# A nanobody against a T9SS type B sorting domain

The surface this nanobody covers is a stretch of β-sheet with an exposed tryptophan and valine, bordered by a short loop carrying an arginine and a tyrosine. It belongs to a T9SS type B sorting domain-containing protein from Flavobacteriaceae, and the sequence here may be a single domain of it. Every structure and outcome below is computed, and none is measured.

Target sequence: MVVEDENGCTAEAQINMEFIDIEIPNFFTPNDDGDNDTWVPENLEGFPRARVEVFDRYGRIITQFGHKGEWDGTYNGSLLPTGDYWYTITLDGGRQFVGNVTLYR

Starting nanobody: QVQLQESGGGLVQAGGSLRLSCAASGSTSSIDYMGWYRQAPGKEREFVAGIRRGGSTGYADSVKGRFTISRDNDTVYLQMNSLKPEDTAVYYCAALAERISRRGSYELYWGQGTQVTVSS

Here is the predicted structure of the unmutated complex.
Amino acid sequence: MVVEDENGCTAEAQINMEFIDIEIPNFFTPNDDGDNDTWVPENLEGFPRARVEVFDRYGRIITQFGHKGEWDGTYNGSLLPTGDYWYTITLDGGRQFVGNVTLYR
Amino acid sequence: QVQLQESGGGLVQAGGSLRLSCAASGSTSSIDYMGWYRQAPGKEREFVAGIRRGGSTGYADSVKGRFTISRDNDTVYLQMNSLKPEDTAVYYCAALAERISRRGSYELYWGQGTQVTVSS
């Protein structure tokens, strides 16, 4: 096969597909306007063994979900207030992300 | 960068009391939250109690009125009164700390756990 064209298009595309990692939003607005109504790390579907946990400010576990889940800003069916929540995201190989997310109403 | 050391677990009869301690060492000025979680055999880990840097506290419904969390500097305590057999579990201390070198980035640290066994 002849070497691909030198502007790196093919190699860049392959690298992007192979190295797309999660991207973690730091806020969402569950106000039913069609924008940012749920919280989920981008590209989470690419990590079938992912586990996400969300906690309130006191450490109570609010929700847990895998690679196909998301959080709509509720706890046991009740709307949660505007505020800061924190999360853990565990991926393969012991990779873990811990941070906060702001719920705006 | 933070190490947690639990103590105070043991065997106690129902209705008795225990006081757990968790001492944090290392880069402790960045700790924003400390709390207690527990795990019984065959169950998922569950929240027990937590305390924020500013002193505000939260409790699981199953322990409200029986357990009290408190903090003295970098040591958190869990006073457990009126213990029941269903409180039997390994109790873990956790600390949430902001990374000193990267603000807005956090780490969650866990202790090794201390066994609490409540017999009838």
């Amino acid at each position: 096969m002849v070497v691909e064209d030198e502007n790196g298009c093919t190699a860049e595309a392959q690298i992007n597909m192979e190295f797309i990692d999660i991207e973690i939003p730091n806020f969402f607005t569950p106000n039913d306007d069609g924008d940012n109504d749920t919280w989920v790390p981008e590209n989470l579907e690419g990590f079938p063994r992912a586990r996400v946990e969300v906690f309130d400010r006191y450490g109570r576990i609010i929700t847990q979900f895998g690679h196909k889940g998301e959080w709509d800003g509720t706890y046991n069916g009740s709307l949660l207030p505007t505020g800061d929540y924190w999360y853990t995201i565990t991926l393969d190989g012991g990779r873990q992300f811990v941070g906060n997310v702001t719920l705006y109403r | 960068q933070v190490q947690l050391q639990e103590s105070g677990g043991g065997l106690v009869q129902a209705g008795g009391s225990l006081r757990l301690s968790c001492a944090a060492s290392g880069s402790t000025s960045s700790i924003d939250y400390m709390g207690w979680y527990r795990q019984a055999p065959g169950k998922e880990r569950e929240f027990v109690a937590g305390i924020r840097r500013g002193g505000s506290t939260g409790y699981a419904d199953s322990v409200k009125g029986r357990f009290t969390i408190s903090r003295d500097n970098d040591t958190v305590y869990l006073q457990m009164n009126s213990l029941k057999p269903e409180d039997t579990a390994v109790y873990y201390c956790a600390a949430l700390a902001e990374r000193i070198s990267r603000r807005g980035s956090y780490e969650l640290y866990w202790g090794q756990g201390t066994q609490v066994t409540v017999s009838s």

Numbering runs sequentially along each chain, without an antibody scheme, and all substitutions are in the binder. At the start, binder Tyr33, Tyr37, Phe47, Arg52 and Tyr59 gather around the target segment Arg57, Tyr58, Gly59 and Arg60. The binder's CDR3 lays Leu96, Tyr106 and Leu108 across target Trp86, Val98, Gly99 and Asn100.

## The CDR2 and CDR3 flanks

The first trial is Y59Q, at a CDR2 tyrosine whose backbone hydrogen-bonds to target Arg60. The variant ranks higher than the start and becomes the reference, the best design so far, on which the next trial is built. Glutamine keeps the same backbone bond, so the contacts do not explain the gain.

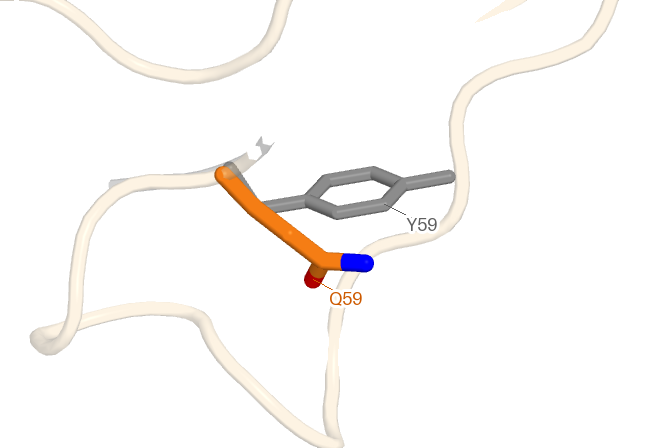
Close-up of Y59Q, with the old side chain gray and the new one orange; target residues, blue in close-ups, are too distant to appear here. Dashes in these pictures mark polar contacts in a single prediction; the text follows the consensus of the predictions, so the two can differ.

L108Q puts a polar amide in place of a CDR3 leucine that rests against target Trp86. It comes out far behind in the prediction, with no reliable placement of the nanobody. Glutamine is probably a poor substitute for a hydrocarbon surface against the indole ring.

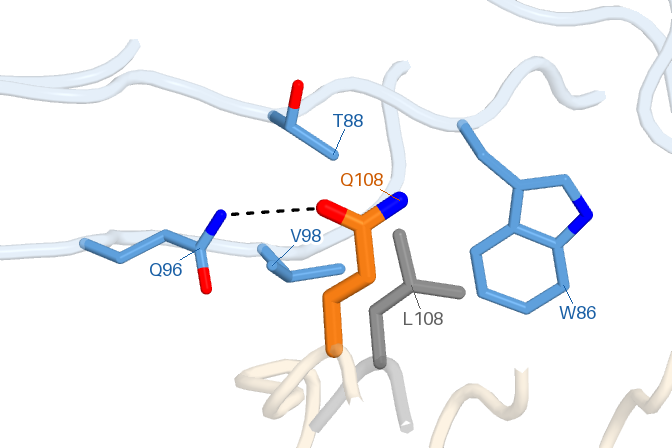
L108Q with target Trp86, Thr88, Gln96 and Val98.

## Around the target's Arg57–Tyr58 loop

Binder Tyr33, in CDR1, contacts target Tyr58, Gly59 and Trp86 and hydrogen-bonds to the backbone of that Tyr58. Changing it by Y33D gives a design that underperforms badly in silico and has no dependable pose. The likely cause is the loss of a broad ring, compounded by a charge that is costly to bury.

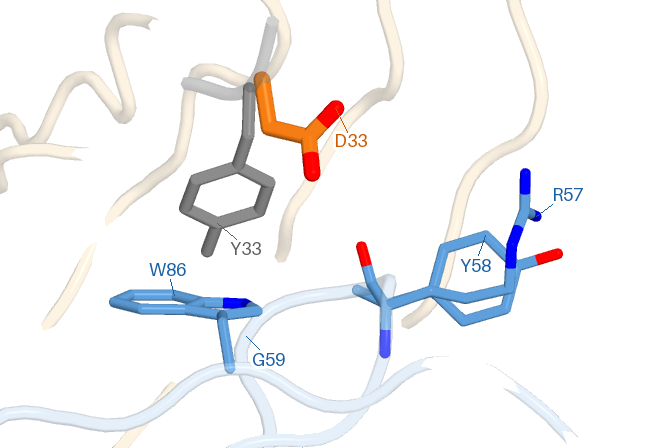
Y33D laid onto the earlier pose, with target Arg57, Tyr58, Gly59 and Trp86.

S56R replaces a small CDR2 serine that hydrogen-bonds to target Arg57. It ranks far lower than the reference, and the docking becomes uncertain. An arginine here may crowd the loop, and it would bring another positive charge close to target Arg57.

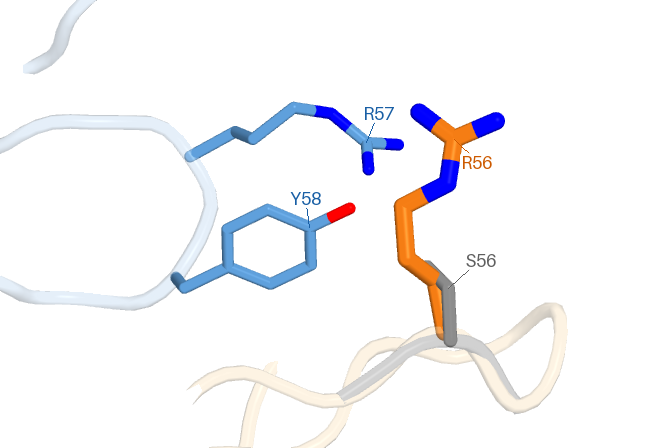
S56R superimposed on the earlier pose, beside target Arg57 and Tyr58.

The next trial is R52Y/T57V/Y106K. Binder Arg52 lies against target Arg57 and Tyr58 and, despite the like charge, bonds to the Arg57 backbone. Binder Thr57 grazes target Tyr58, while binder Tyr106 covers target Val98, Gly99 and Asn100. The combination comes out far behind in the prediction and yields no trustworthy complex. Both parts of the interface are altered, so no single substitution can be blamed.

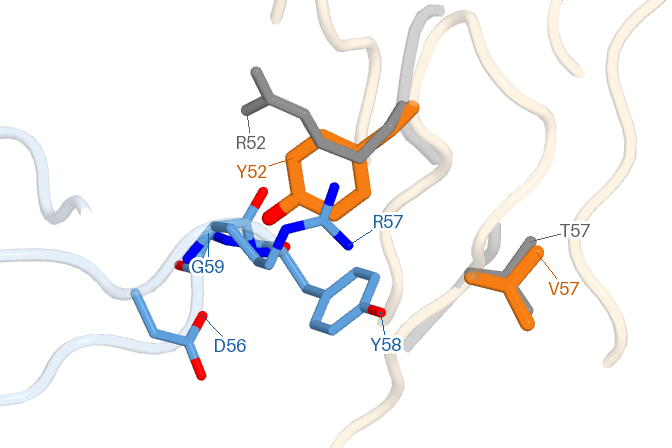
R52Y and T57V laid onto the earlier pose, with target Asp56, Arg57, Tyr58 and Gly59.

Y33L exchanges the ring that bridges target Tyr58, Gly59 and Trp86 for a branched aliphatic side chain. The design ranks lower. Leucine still reaches Tyr58 and Trp86 but loses Gly59 and the backbone hydrogen bond, and binder Tyr106 takes over from Leu108 against target Trp86. Hydrophobic character seems enough to hold the pose, though leucine fills the site less completely.

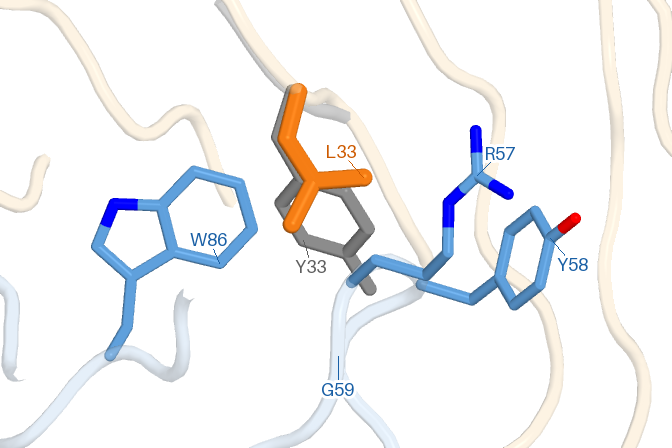
Y33L with target Arg57, Tyr58, Gly59 and Trp86.

## The periphery of CDR3 and CDR2

E98D shortens a CDR3 glutamate that has no consistent contact with the target. It outperforms the reference in silico and is carried forward. Asp98 has no steady contact either, but other CDR3 residues gain some: binder Gly104 pairs backbone to backbone with target Asn100, binder Tyr106 reaches target Trp86, and binder Leu108 meets target Val98. The benefit is presumably indirect, through the way the loop sits on the sheet.

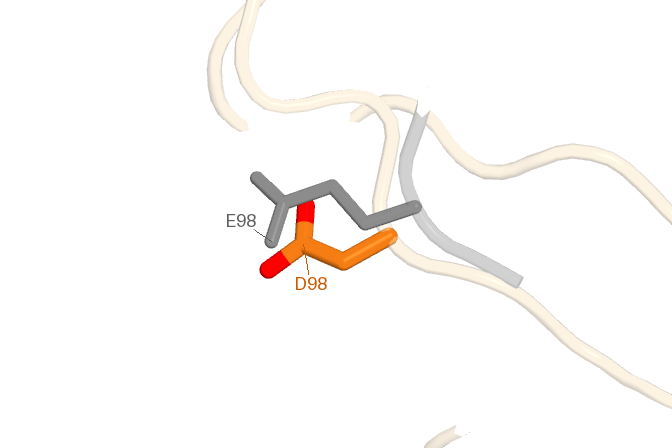
E98D, with no target residue near enough to be drawn.

T57D introduces a carboxylate at a CDR2 threonine that only brushes target Tyr58. This variant ranks far lower. The aspartate touches Tyr58 just as lightly, while binder Tyr106 loses its contact with target Trp86. That hardly accounts for so large a drop; the β-branched threonine may help keep CDR2 in shape.

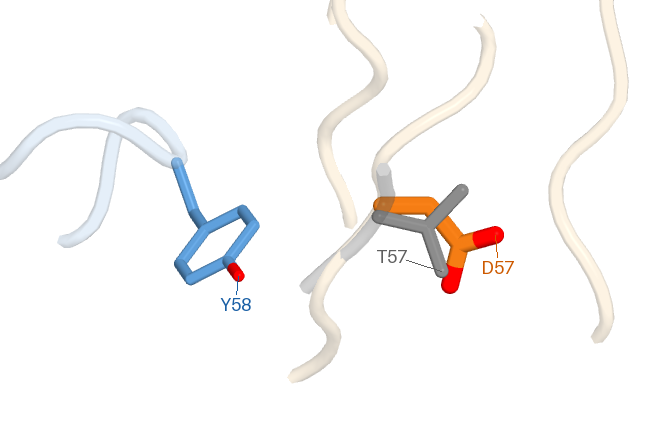
T57D beside target Tyr58.

## The aromatic contacts on either side of target Trp86

S56L/Q59W/Y106T alters the serine bonded to target Arg57, the glutamine whose backbone bonds to target Arg60, and binder Tyr106. That tyrosine now lies over target Trp86, Val98, Gly99 and Asn100 and shares a backbone hydrogen bond with Val98. The design underperforms by a wide margin in silico, without a well-defined pose. A lost hydrogen bond, added bulk and reduced coverage of the sheet could each contribute.

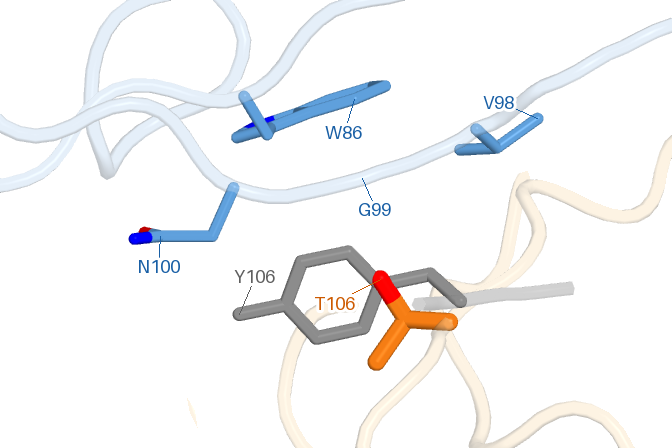
Y106T laid onto the earlier pose, with target Trp86, Val98, Gly99 and Asn100.

Y33F/R52F/Q59Y removes the side-chain groups that bond to the backbone of target Tyr58 and Arg57, and restores the starting tyrosine next to target Arg60. It comes out far behind in the prediction, which no longer settles on a pose. The trial undoes an earlier gain, but the share of each substitution cannot be separated.

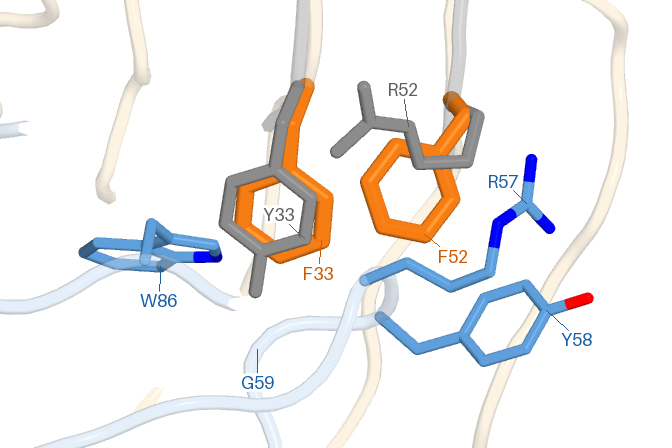
R52F and Y33F overlaid on the earlier pose, with target Arg57, Tyr58, Gly59 and Trp86.

Y106L changes only the CDR3 tyrosine spanning target Trp86 and the strand from Val98 to Asn100. It ranks about level with the reference, which stays as it is. Leucine retains the backbone bond to target Val98 and the packing against Val98 and Gly99, but gives up Trp86 and Asn100. The retained contacts may be the ones that matter, since an aromatic ring appears dispensable here.

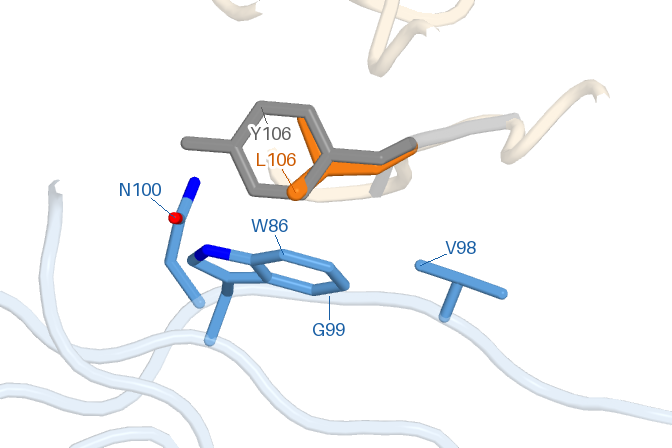
Y106L with target Trp86, Val98, Gly99 and Asn100.

With Y33R, a long cationic side chain replaces the ring between target Tyr58, Gly59 and Trp86. The result ranks far lower, and the nanobody cannot be placed with confidence. Arginine can stack on aromatic rings, but together with Y33D this outcome suggests that the site disfavors charge of either sign.

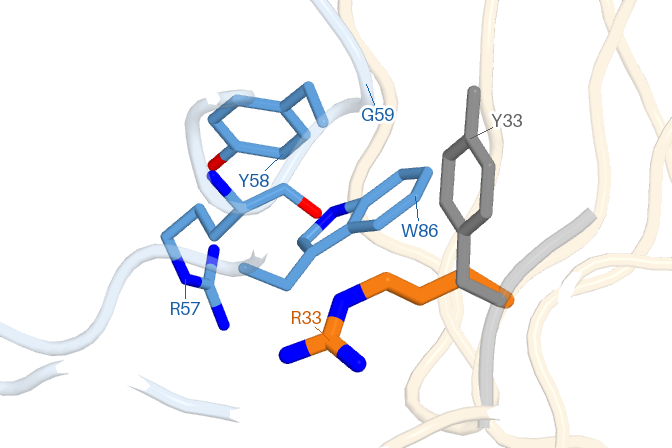
Y33R laid onto the earlier pose, with target Arg57, Tyr58, Gly59 and Trp86.

Y33E/G50R/Y106F changes that same ring, a CDR2 glycine in marginal contact with target Tyr58, and the tyrosine over the target's Val98 strand. In silico it underperforms heavily, leaving no credible pose. Glutamate at binder position 33 fits the pattern of the other charged residues there, though arginine may also lack room at position 50. The effect of Y106F alone remains unknown.

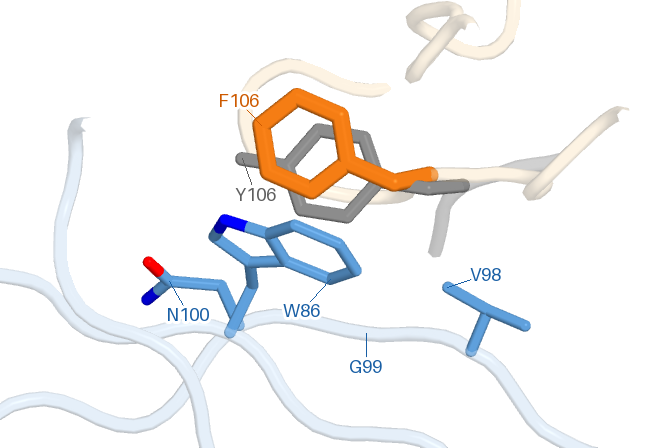
Y106F superimposed on the earlier pose, with target Trp86, Val98, Gly99 and Asn100.

## The rim of the interface

In G54D/S101D/S105T, binder Gly54 and Ser101 have no persistent target contact, and binder Ser105 just skims target Val98 and Gly99. This design comes out ahead in the prediction, and all three substitutions enter the reference. Asp54 lightly touches target Arg57, Asp101 has no steady partner, and Thr105 sits much as the serine did. Attraction between Asp54 and that arginine is plausible, but the trial isolates none of the changes.

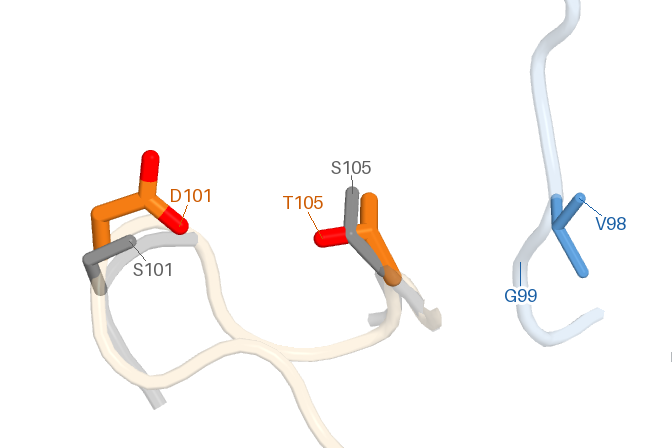
S105T and S101D, with target Val98 and Gly99.

T105I makes the residue at the edge of target Val98 and Gly99 more hydrophobic. The ranking is essentially unchanged, and threonine stays. Isoleucine makes the same glancing contact, so it probably buries little extra surface.

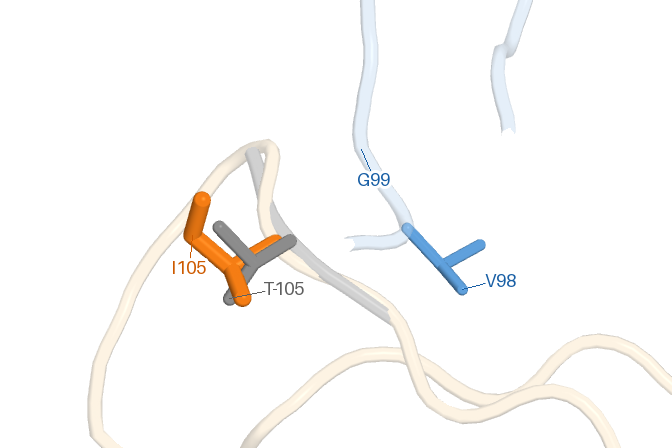
T105I beside target Val98 and Gly99.

## Hydrogen bonds to the target loop

Y33F, now on its own, removes the hydroxyl that bonds to the backbone of target Tyr58. It comes out roughly even with the reference and is not carried forward. Phenylalanine loses the bond but keeps the packing against target Tyr58, Gly59 and Trp86, and binder Tyr37 picks up target Phe55. Set beside Y33L, this suggests that the ring matters more than the hydroxyl, and that Y33F was probably not the main problem in Y33F/R52F/Q59Y.

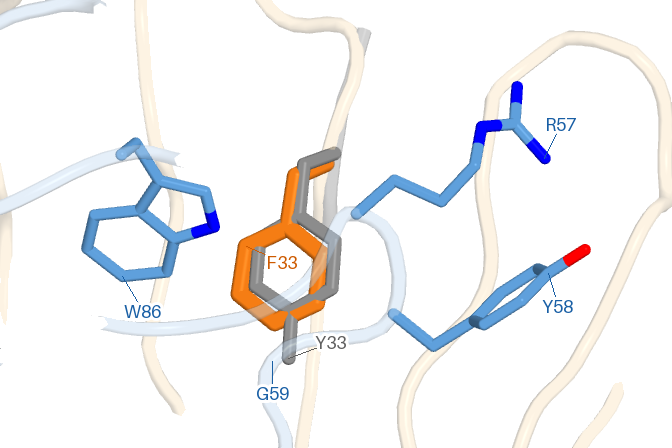
Y33F with target Arg57, Tyr58, Gly59 and Trp86.

R52D reverses the charge of the binder arginine that lies close to target Arg57, bonds to its backbone and also contacts target Tyr58. The variant ranks far lower, with no convincing docked arrangement. Although opposite charges should attract, aspartate is short and cannot donate a side-chain hydrogen bond. The arginine's reach, packing and backbone bond apparently outweigh any repulsion.

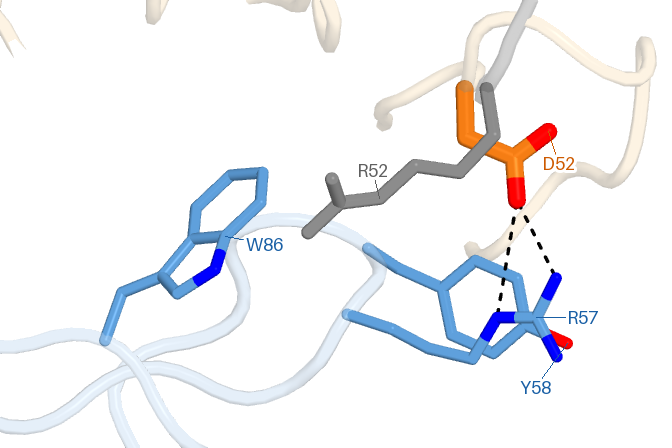
R52D with target Arg57, Tyr58 and Trp86.

Y33A/R52I/Q59Y trims away the ring against target Tyr58, Gly59 and Trp86, replaces the arginine bonded to target Arg57, and returns tyrosine beside target Arg60. The prediction puts it far behind and leaves the pose unresolved. Each position has been sensitive to a single substitution, so all three changes may contribute.

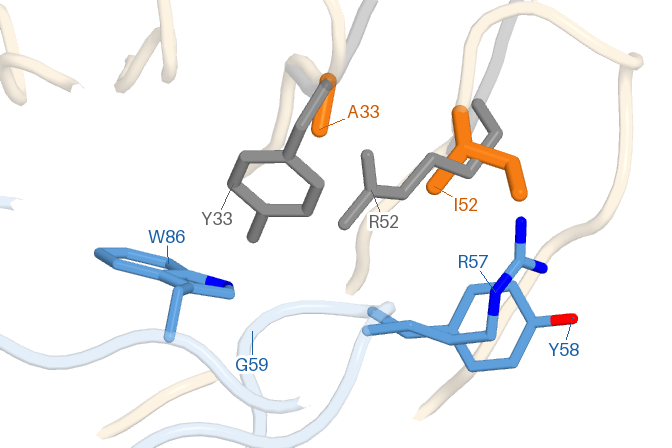
R52I and Y33A laid onto the earlier pose, with target Arg57, Tyr58, Gly59 and Trp86.

S56A/G58K/T105K takes the hydroxyl from binder Ser56, which by now hydrogen-bonds to target Arg57 and Tyr58 and rests against the latter. It also places lysines at binder Gly58, which grazes target Tyr58, and binder Thr105, at the fringe of target Val98 and Gly99. The design greatly underperforms in silico, and no reliable complex emerges. Lost hydrogen bonds or added positive charge near the target's arginines could be responsible.

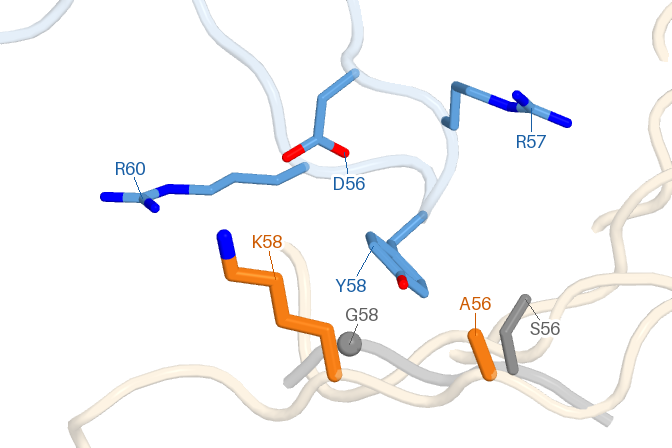
S56A and G58K with target Asp56, Arg57, Tyr58 and Arg60.

## The whole interface

The best design overall carries G54D/Y59Q/E98D/S101D/S105T. It ranks far higher than the start, and its interface is confidently predicted, including a salt bridge from binder framework Arg45 to target Glu53.

Final nanobody: QVQLQESGGGLVQAGGSLRLSCAASGSTSSIDYMGWYRQAPGKEREFVAGIRRDGSTGQADSVKGRFTISRDNDTVYLQMNSLKPEDTAVYYCAALADRIDRRGTYELYWGQGTQVTVSS

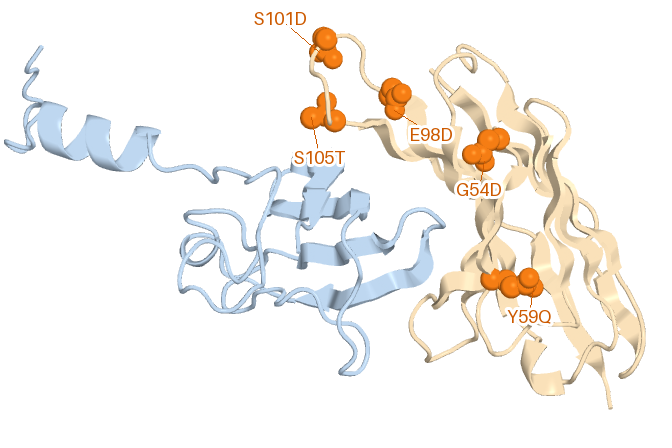
The final complex, with the target pale blue, the binder pale orange and the side chains that differ from the start as orange spheres.

Around the target's Arg57–Tyr58 loop, the predictions favor an aromatic ring at binder position 33, either tyrosine or phenylalanine, that also reaches target Trp86. Leucine there fares worse, and a charged residue far worse. They favor keeping binder Arg52 and the small, hydrogen-bonding Ser56, with threonine at 57 and glutamine over tyrosine at 59. Binder Tyr37, Phe47 and Leu96 also form part of the modelled interface, but no trial varies them.

On the sheet, the predictions favor hydrophobic cover for target Trp86 and Val98, with leucine at binder position 108 and tyrosine or leucine at 106, alongside backbone pairing between CDR3 and the target strand. They argue against glutamine at binder position 108, arginine at 56, and aspartate at 52 or 57, however inviting the nearby target arginine looks. The gains in predicted binding come from side chains with little or no direct contact, changed while the central packing and hydrogen bonds stay in place.